The target was a Rap1a/Tai family immunity protein from Erythrobacteraceae: MAVAQSTHTEPSFATAGDVLRTCRAESGSVNALICNGYIRGILRRDDLARWMNPTSAYVCEMPEGVTIGQILAVAVKYIDERPENWHFEGTSVALHGIKYAFCTAPSPQVELGD

The starting design was a 77-residue minibinder: MRKKTKQELIIEGIIEGYTGDGAEYLAKYLSDEQILEEVIKSVKWFFKNILNEKFDKKILEIVKETYKKRIEELRKQ

The site lay mainly along a helical stretch of the target, running from hydrophobic V30, L33 and I34, past G37 and G41 and the arginines R40, R44 and R45, to L48 and M52. The binder covered it with three helices, while the loop after its first helix reached target E89, T91 and S92. All structures and effects on binding described here came from computational prediction, not from laboratory measurement.

## Trial 1: D21E

D21E lengthened a binder loop residue that hydrogen-bonded to the backbone of target T91 and S92, close to E89. The variant was expected to bind far more weakly than the starting design, which remained the current lead. Glutamate lost both bonds while staying near the like charge of target E89, so it may have kept a repulsion without the compensating fit.

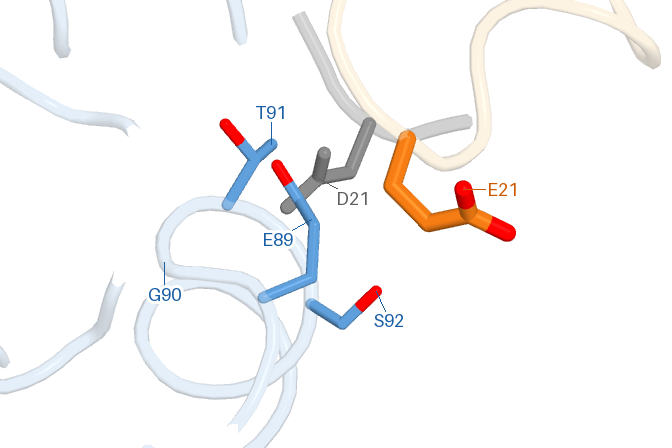
D21E beside target E89, T91 and S92, with the old side chain gray, the new one orange and target residues blue. Throughout, dashed lines are the polar contacts of just the one model drawn; the text counts only contacts that most of the models share.

## Trial 2: L30A

L30A shortened a binder loop residue that rested on target M52. With this mutation, the modelled complex was weaker. Alanine hardly reached the methionine, and a new contact between binder L26 and target A49 apparently did not replace the lost hydrophobic packing.

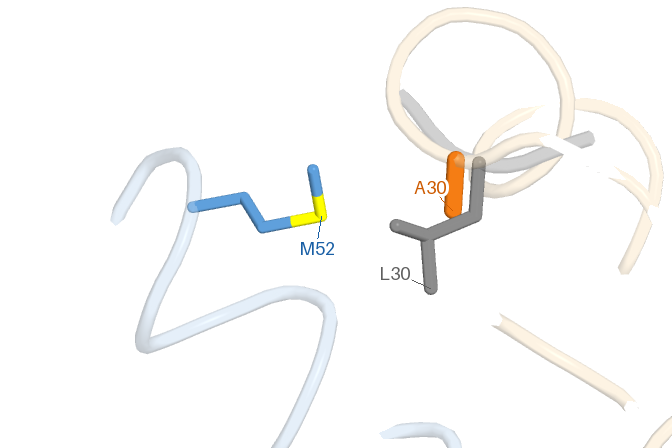
L30A beside target M52.

## Trial 3: I10L, A23L, S42D and F46M

Four binder mutations came together: I10L, A23L, S42D and F46M. I10 had touched target L33 and I34, A23 target R45, and F46 target N36 and G37, while S42 grazed target R40 and R44. Predicted affinity fell sharply.

Binder D42 formed salt bridges with both of those arginines, but L10 lost target I34, L23 had no stable partner, and M46 shifted to target R40. Target R45 exchanged its hydrogen bonds to the binder backbone at G17, G20 and D21 for a salt bridge with D21. The new charge pairs seemingly could not offset the disruption, though no single mutation could be blamed.

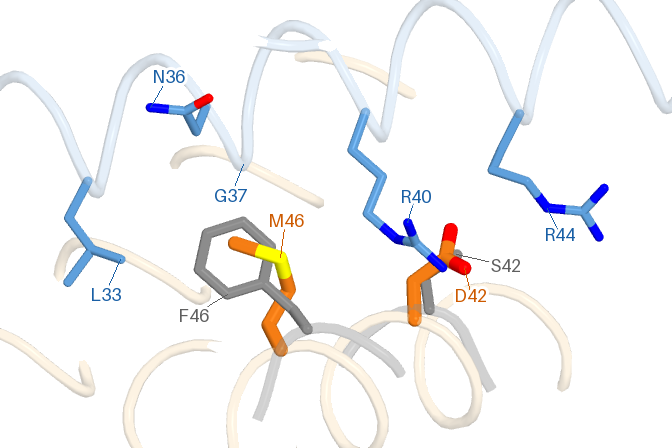
F46M and S42D with target N36, G37, R40 and R44.

## Trial 4: L9A, A23D, L26D and E38L

This trial combined L9A, A23D, L26D and E38L. Binder L9 had lain against target P11 and I34, A23 against target R45, and both L26 and E38 against target L48. Binding was expected to decrease greatly relative to the current lead. The variant could not be placed reliably, leaving its contacts unknown. Loss of hydrophobic packing was a plausible cause, but the four effects were inseparable.

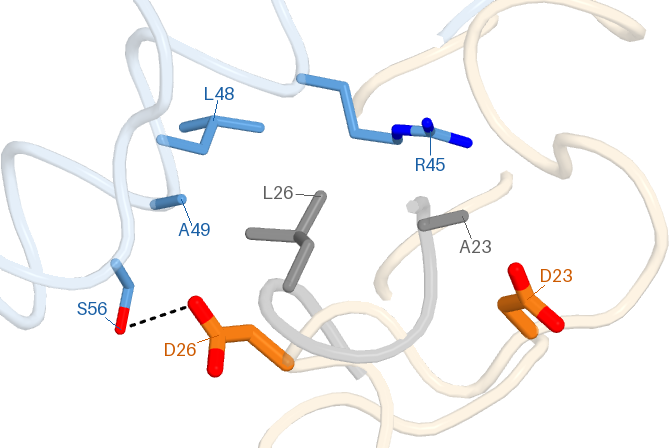
L26D and A23D with target R45, L48, A49 and S56.

## Trial 5: Y18E

Y18E replaced a binder ring that lay over target G41, R44 and R45. With glutamate there, the predicted complex was about as tight as before, and the mutation was not kept. E18 touched the same residues, although binder D21 lost some contact with target T91 and S92. Attraction to the arginines may have made up for the missing ring.

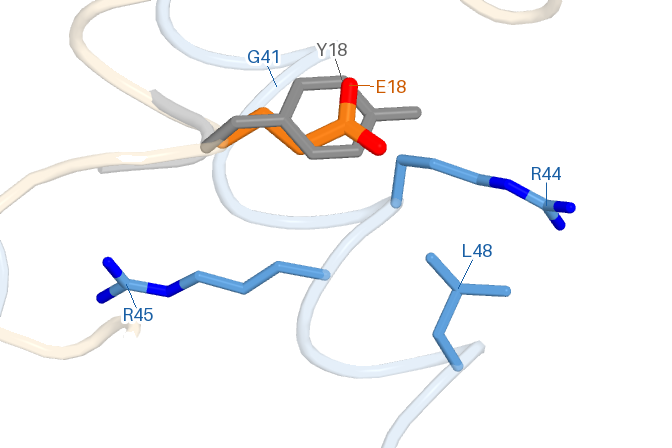
Y18E with target G41, R44, R45 and L48.

## Trial 6: Y18F

Y18F removed only the hydroxyl from the binder tyrosine covering target G41, R44 and R45. Computed affinity rose, and this variant became the current lead. Phenylalanine kept the same partners, so the contacts did not explain the gain. A less polar ring may have been easier to bury in this particular design.

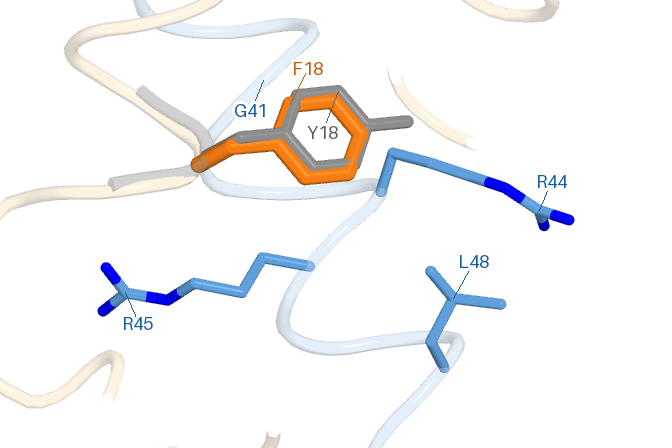
Y18F with target G41, R44, R45 and L48.

## Trial 7: F46W

F46W enlarged a ring in the binder's third helix that sat against target N36 and G37. The variant was expected to bind much less well than the current lead. Tryptophan touched target N36, R40 and I68 but left G37. Binder I10 also lost target I34, and binder L51 lost target L33, suggesting that the extra bulk unsettled neighbouring packing.

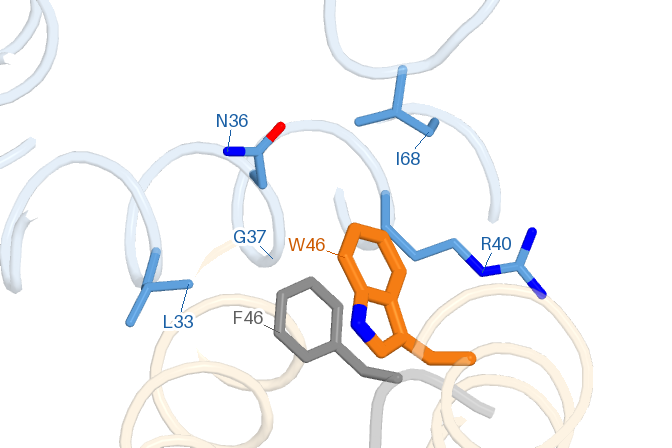
F46W with target L33, N36, G37, R40 and I68.

## Trial 8: K6V

K6V changed a lysine in the binder's first helix that leaned on target V30. When it was introduced, modelled binding was essentially unchanged, and the current lead stood. Valine kept that contact, which probably required only some nonpolar surface. Farther away, binder D21 lost its bond to the backbone of target S92.

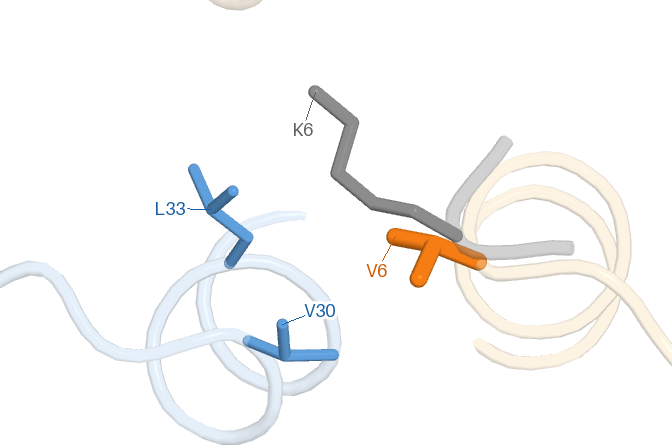
K6V beside target V30 and L33.

## Trial 9: I14E

I14E placed an acid where the binder's isoleucine had covered target G37. Predicted affinity dropped steeply. Glutamate still touched G37 and gained a salt bridge to target R40, but binder G17 lost its backbone bond to target R45, and D21 its bond to target S92. Glycine leaves a helix surface open to close packing, and burying a charge there probably cost more than the salt bridge returned.

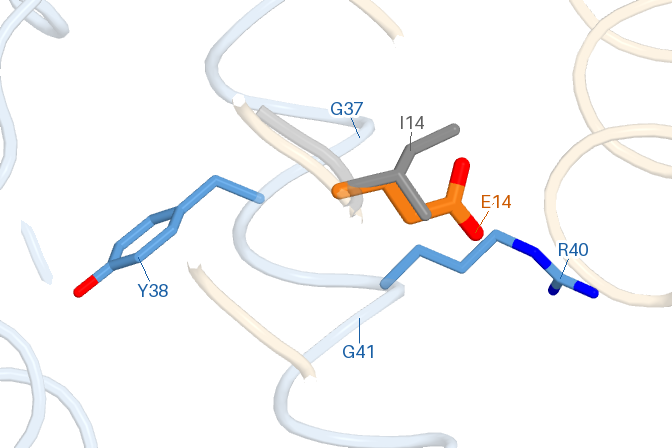
I14E with target G37, Y38, R40 and G41.

## Trial 10: F18V

F18V put a short, branched side chain in place of the binder ring spanning target G41, R44 and R45. Binding was expected to fall far below that of the current lead. Valine reached only G41, and the backbone bond from binder G17 to target R45 disappeared. Since tyrosine, phenylalanine and even glutamate had touched both arginines, reach seemed to matter more than hydrophobicity alone.

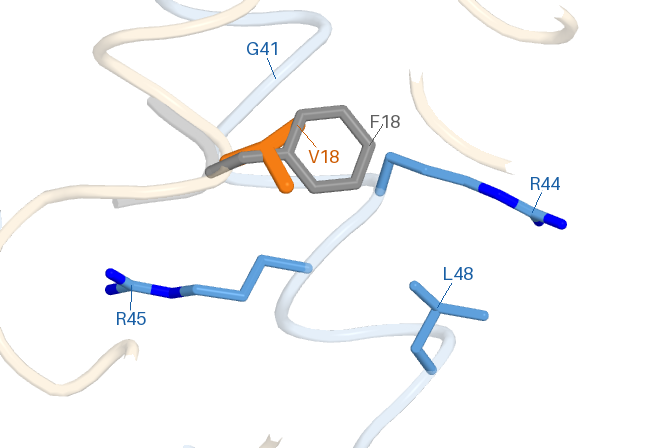
F18V with target G41, R44, R45 and L48.

## Trial 11: L26Y

L26Y introduced a ring in the binder's second helix, where leucine had met target L48. The complex was predicted to be far weaker. No dependable binding arrangement emerged, so contacts could not supply a reason, although tyrosine may have been too large for the space.

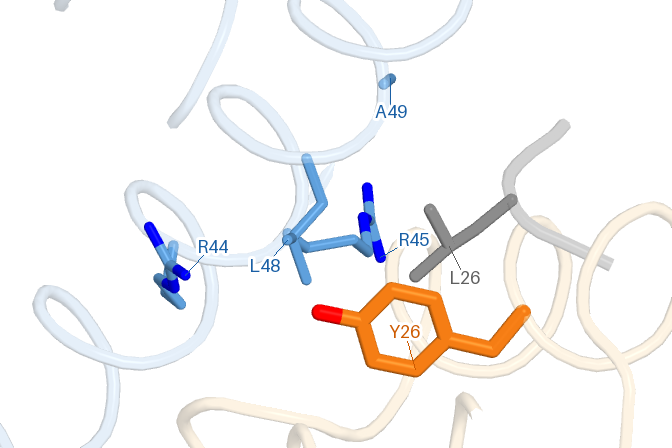
L26Y, laid onto the earlier design's pose, with target R44, R45, L48 and A49.

## Trial 12: K3L

K3L altered a residue near the binder's N terminus that had no lasting contact with the target. Computed affinity stayed about level, and the mutation was not retained. Leucine found no stable partner either, suggesting that this position lay outside the working interface.

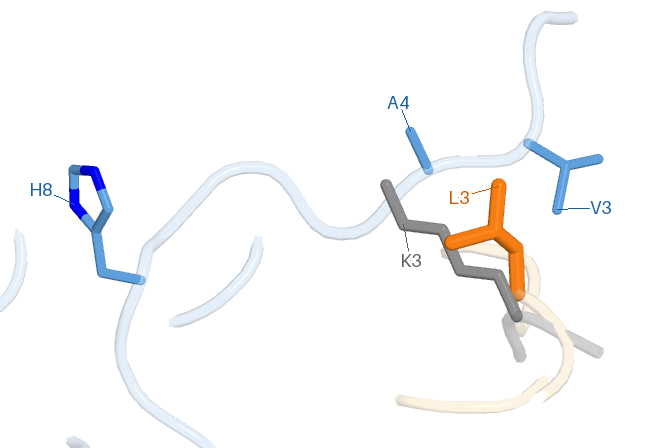
K3L with target V3, A4 and H8.

## Trial 13: G20S, Y25N, Q34E and W45F

G20S, Y25N, Q34E and W45F were made together. The backbone of binder G20 had bonded to target R45, and W45 had touched target R40 and I68, while Y25 and Q34 had no consistent partners. Binding was expected to increase, and the variant became the current lead, carrying all four mutations alongside Y18F.

Binder S20 kept the backbone bond and added a hydrogen bond to target T91. Binder N25 bonded to target D46 and the backbone of S56 and touched A49, while binder Y29 also gained a bond to S56. Binder E34 stayed clear of the target, and F45 only brushed target R40. The added hydrogen bonds plausibly explained the gain, but none of these mutations was tested alone.

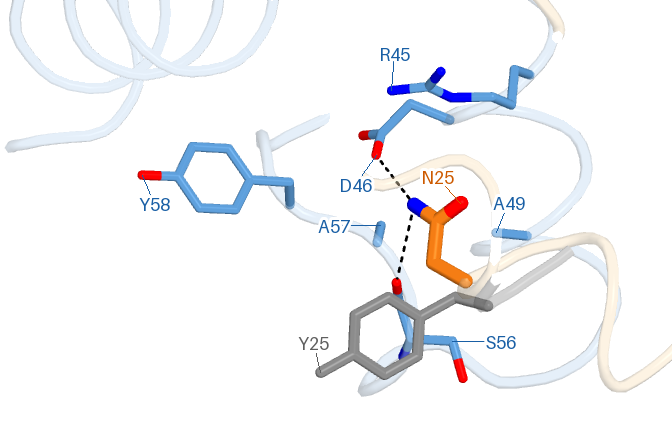
Y25N with target D46, A49, S56 and their neighbours.

## Trial 14: D21P

D21P replaced the binder aspartate that sat near target E89 and bonded to T91 and S92. With proline introduced, the modelled complex was about equally tight, and the current lead was kept. Proline preserved the backbone bond to target R45 and the contact with E89, but lost T91 and S92. Relief of charge repulsion may have balanced that loss.

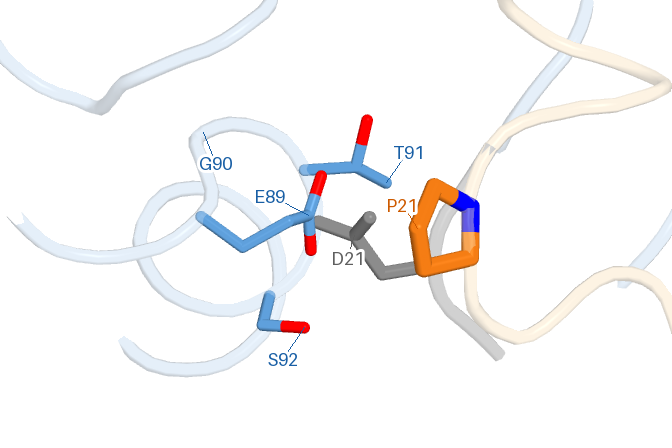
D21P with target E89, G90, T91 and S92.

## Trial 15: D21N

D21N substituted a neutral amide for the same binder aspartate beside target E89, T91 and S92. Predicted affinity was roughly flat, so aspartate stayed. Like proline, asparagine retained only the contacts with target R45 and E89. Losing the other bonds seemed tolerable when the charge went too, although the contrasting D21E had been tested in an earlier design that lacked S20.

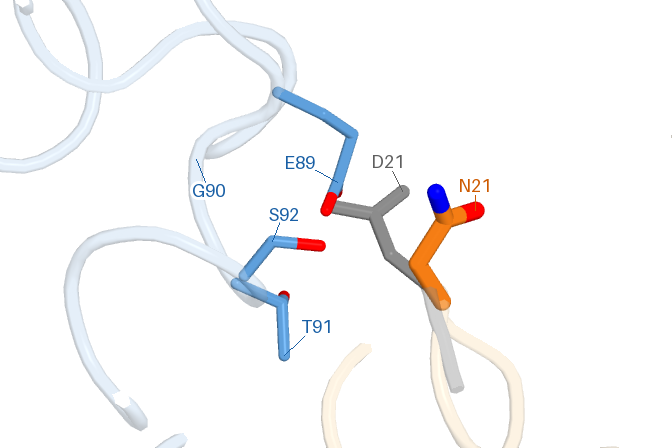
D21N with target E89, G90, T91 and S92.

## Trial 16: I10N, I14M, G22Q and L26E

This trial joined I10N, I14M, G22Q and L26E. Binder I10 had rested on target L33 and I34, I14 on target G37, and L26 on target R45 and L48, while G22 skimmed R45. The variant was expected to bind far more weakly than the current lead.

The binder shifted on the target. Its M14 touched target G37 and R40, but its N10 and E26 made only glancing contacts and Q22 no steady ones. Binder G17 lost its bond to target R45, and F18 left target G41. Making two hydrophobic positions polar was a likely cause, though individual contributions remained unresolved.

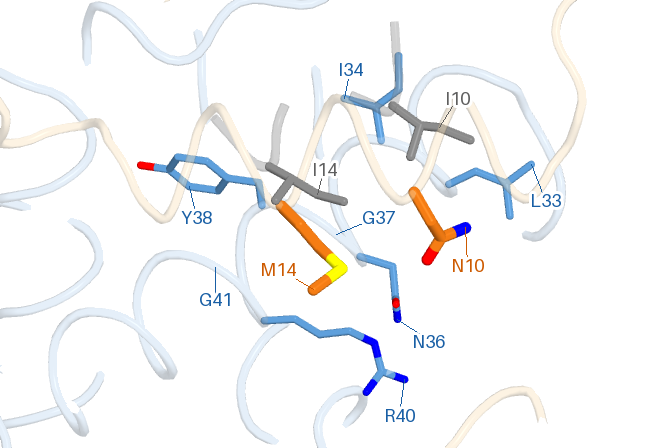
I14M and I10N with target L33, I34, G37 and R40.

## Trial 17: F18Y

F18Y restored the hydroxyl to the binder ring over target G41, R44 and R45. The predicted complex was about as tight as before, and phenylalanine was retained. Tyrosine kept the same partners, while binder D21 lost its bonds to the backbone of target T91 and S92. The earlier advantage of phenylalanine therefore seemed to depend on the surrounding design.

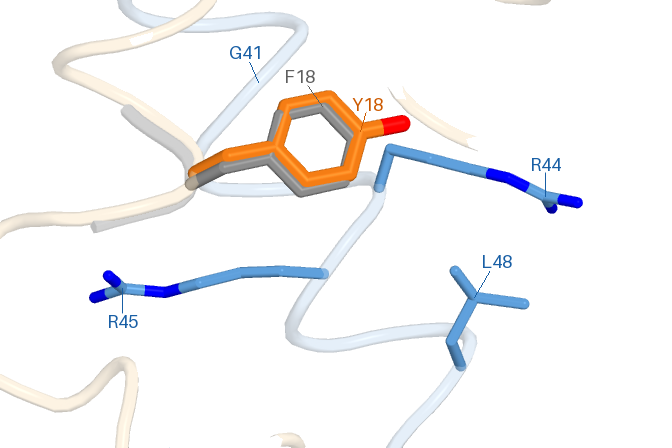
F18Y with target G41, R44, R45 and L48.

## The final design and the target's preferences

The best design came from trial 13, carried Y18F, G20S, Y25N, Q34E and W45F, and was predicted to bind far better than the start: MRKKTKQELIIEGIIEGFTSDGAENLAKYLSDEEILEEVIKSVKFFFKNILNEKFDKKILEIVKETYKKRIEELRKQ

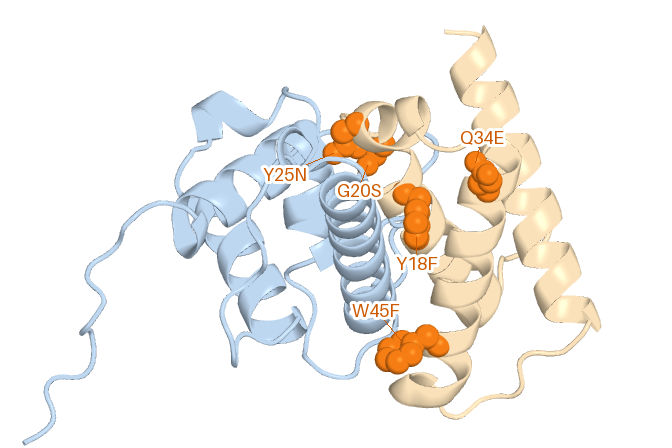
The final complex, with the target pale blue, the binder pale orange and side chains that differ from the start as orange spheres.

The predictions favored hydrophobic cover along the target helix: binder I14 and F46 over target G37, and leucines at binder positions 26 and 30 against target L48 and M52. Binder L9 and I10 extended this cover but were changed only in combinations. Binder position 18 needed enough reach to span target G41, R44 and R45, with phenylalanine matching or exceeding tyrosine.

Around this core, the favored design held target R45 through the backbone of binder residues 17, 20 and 21, and used small polar side chains at 20 and 25 for further hydrogen bonds. Binder positions 3 and 6 tolerated the changes tried, and 21 accepted proline or asparagine. The predictions argued against glutamate at 14 or 21, smaller side chains such as valine at 18 or alanine at 30, and greater bulk at 26 or 46. New salt bridges to the target's arginines did not rescue variants that lost backbone bonds to R45.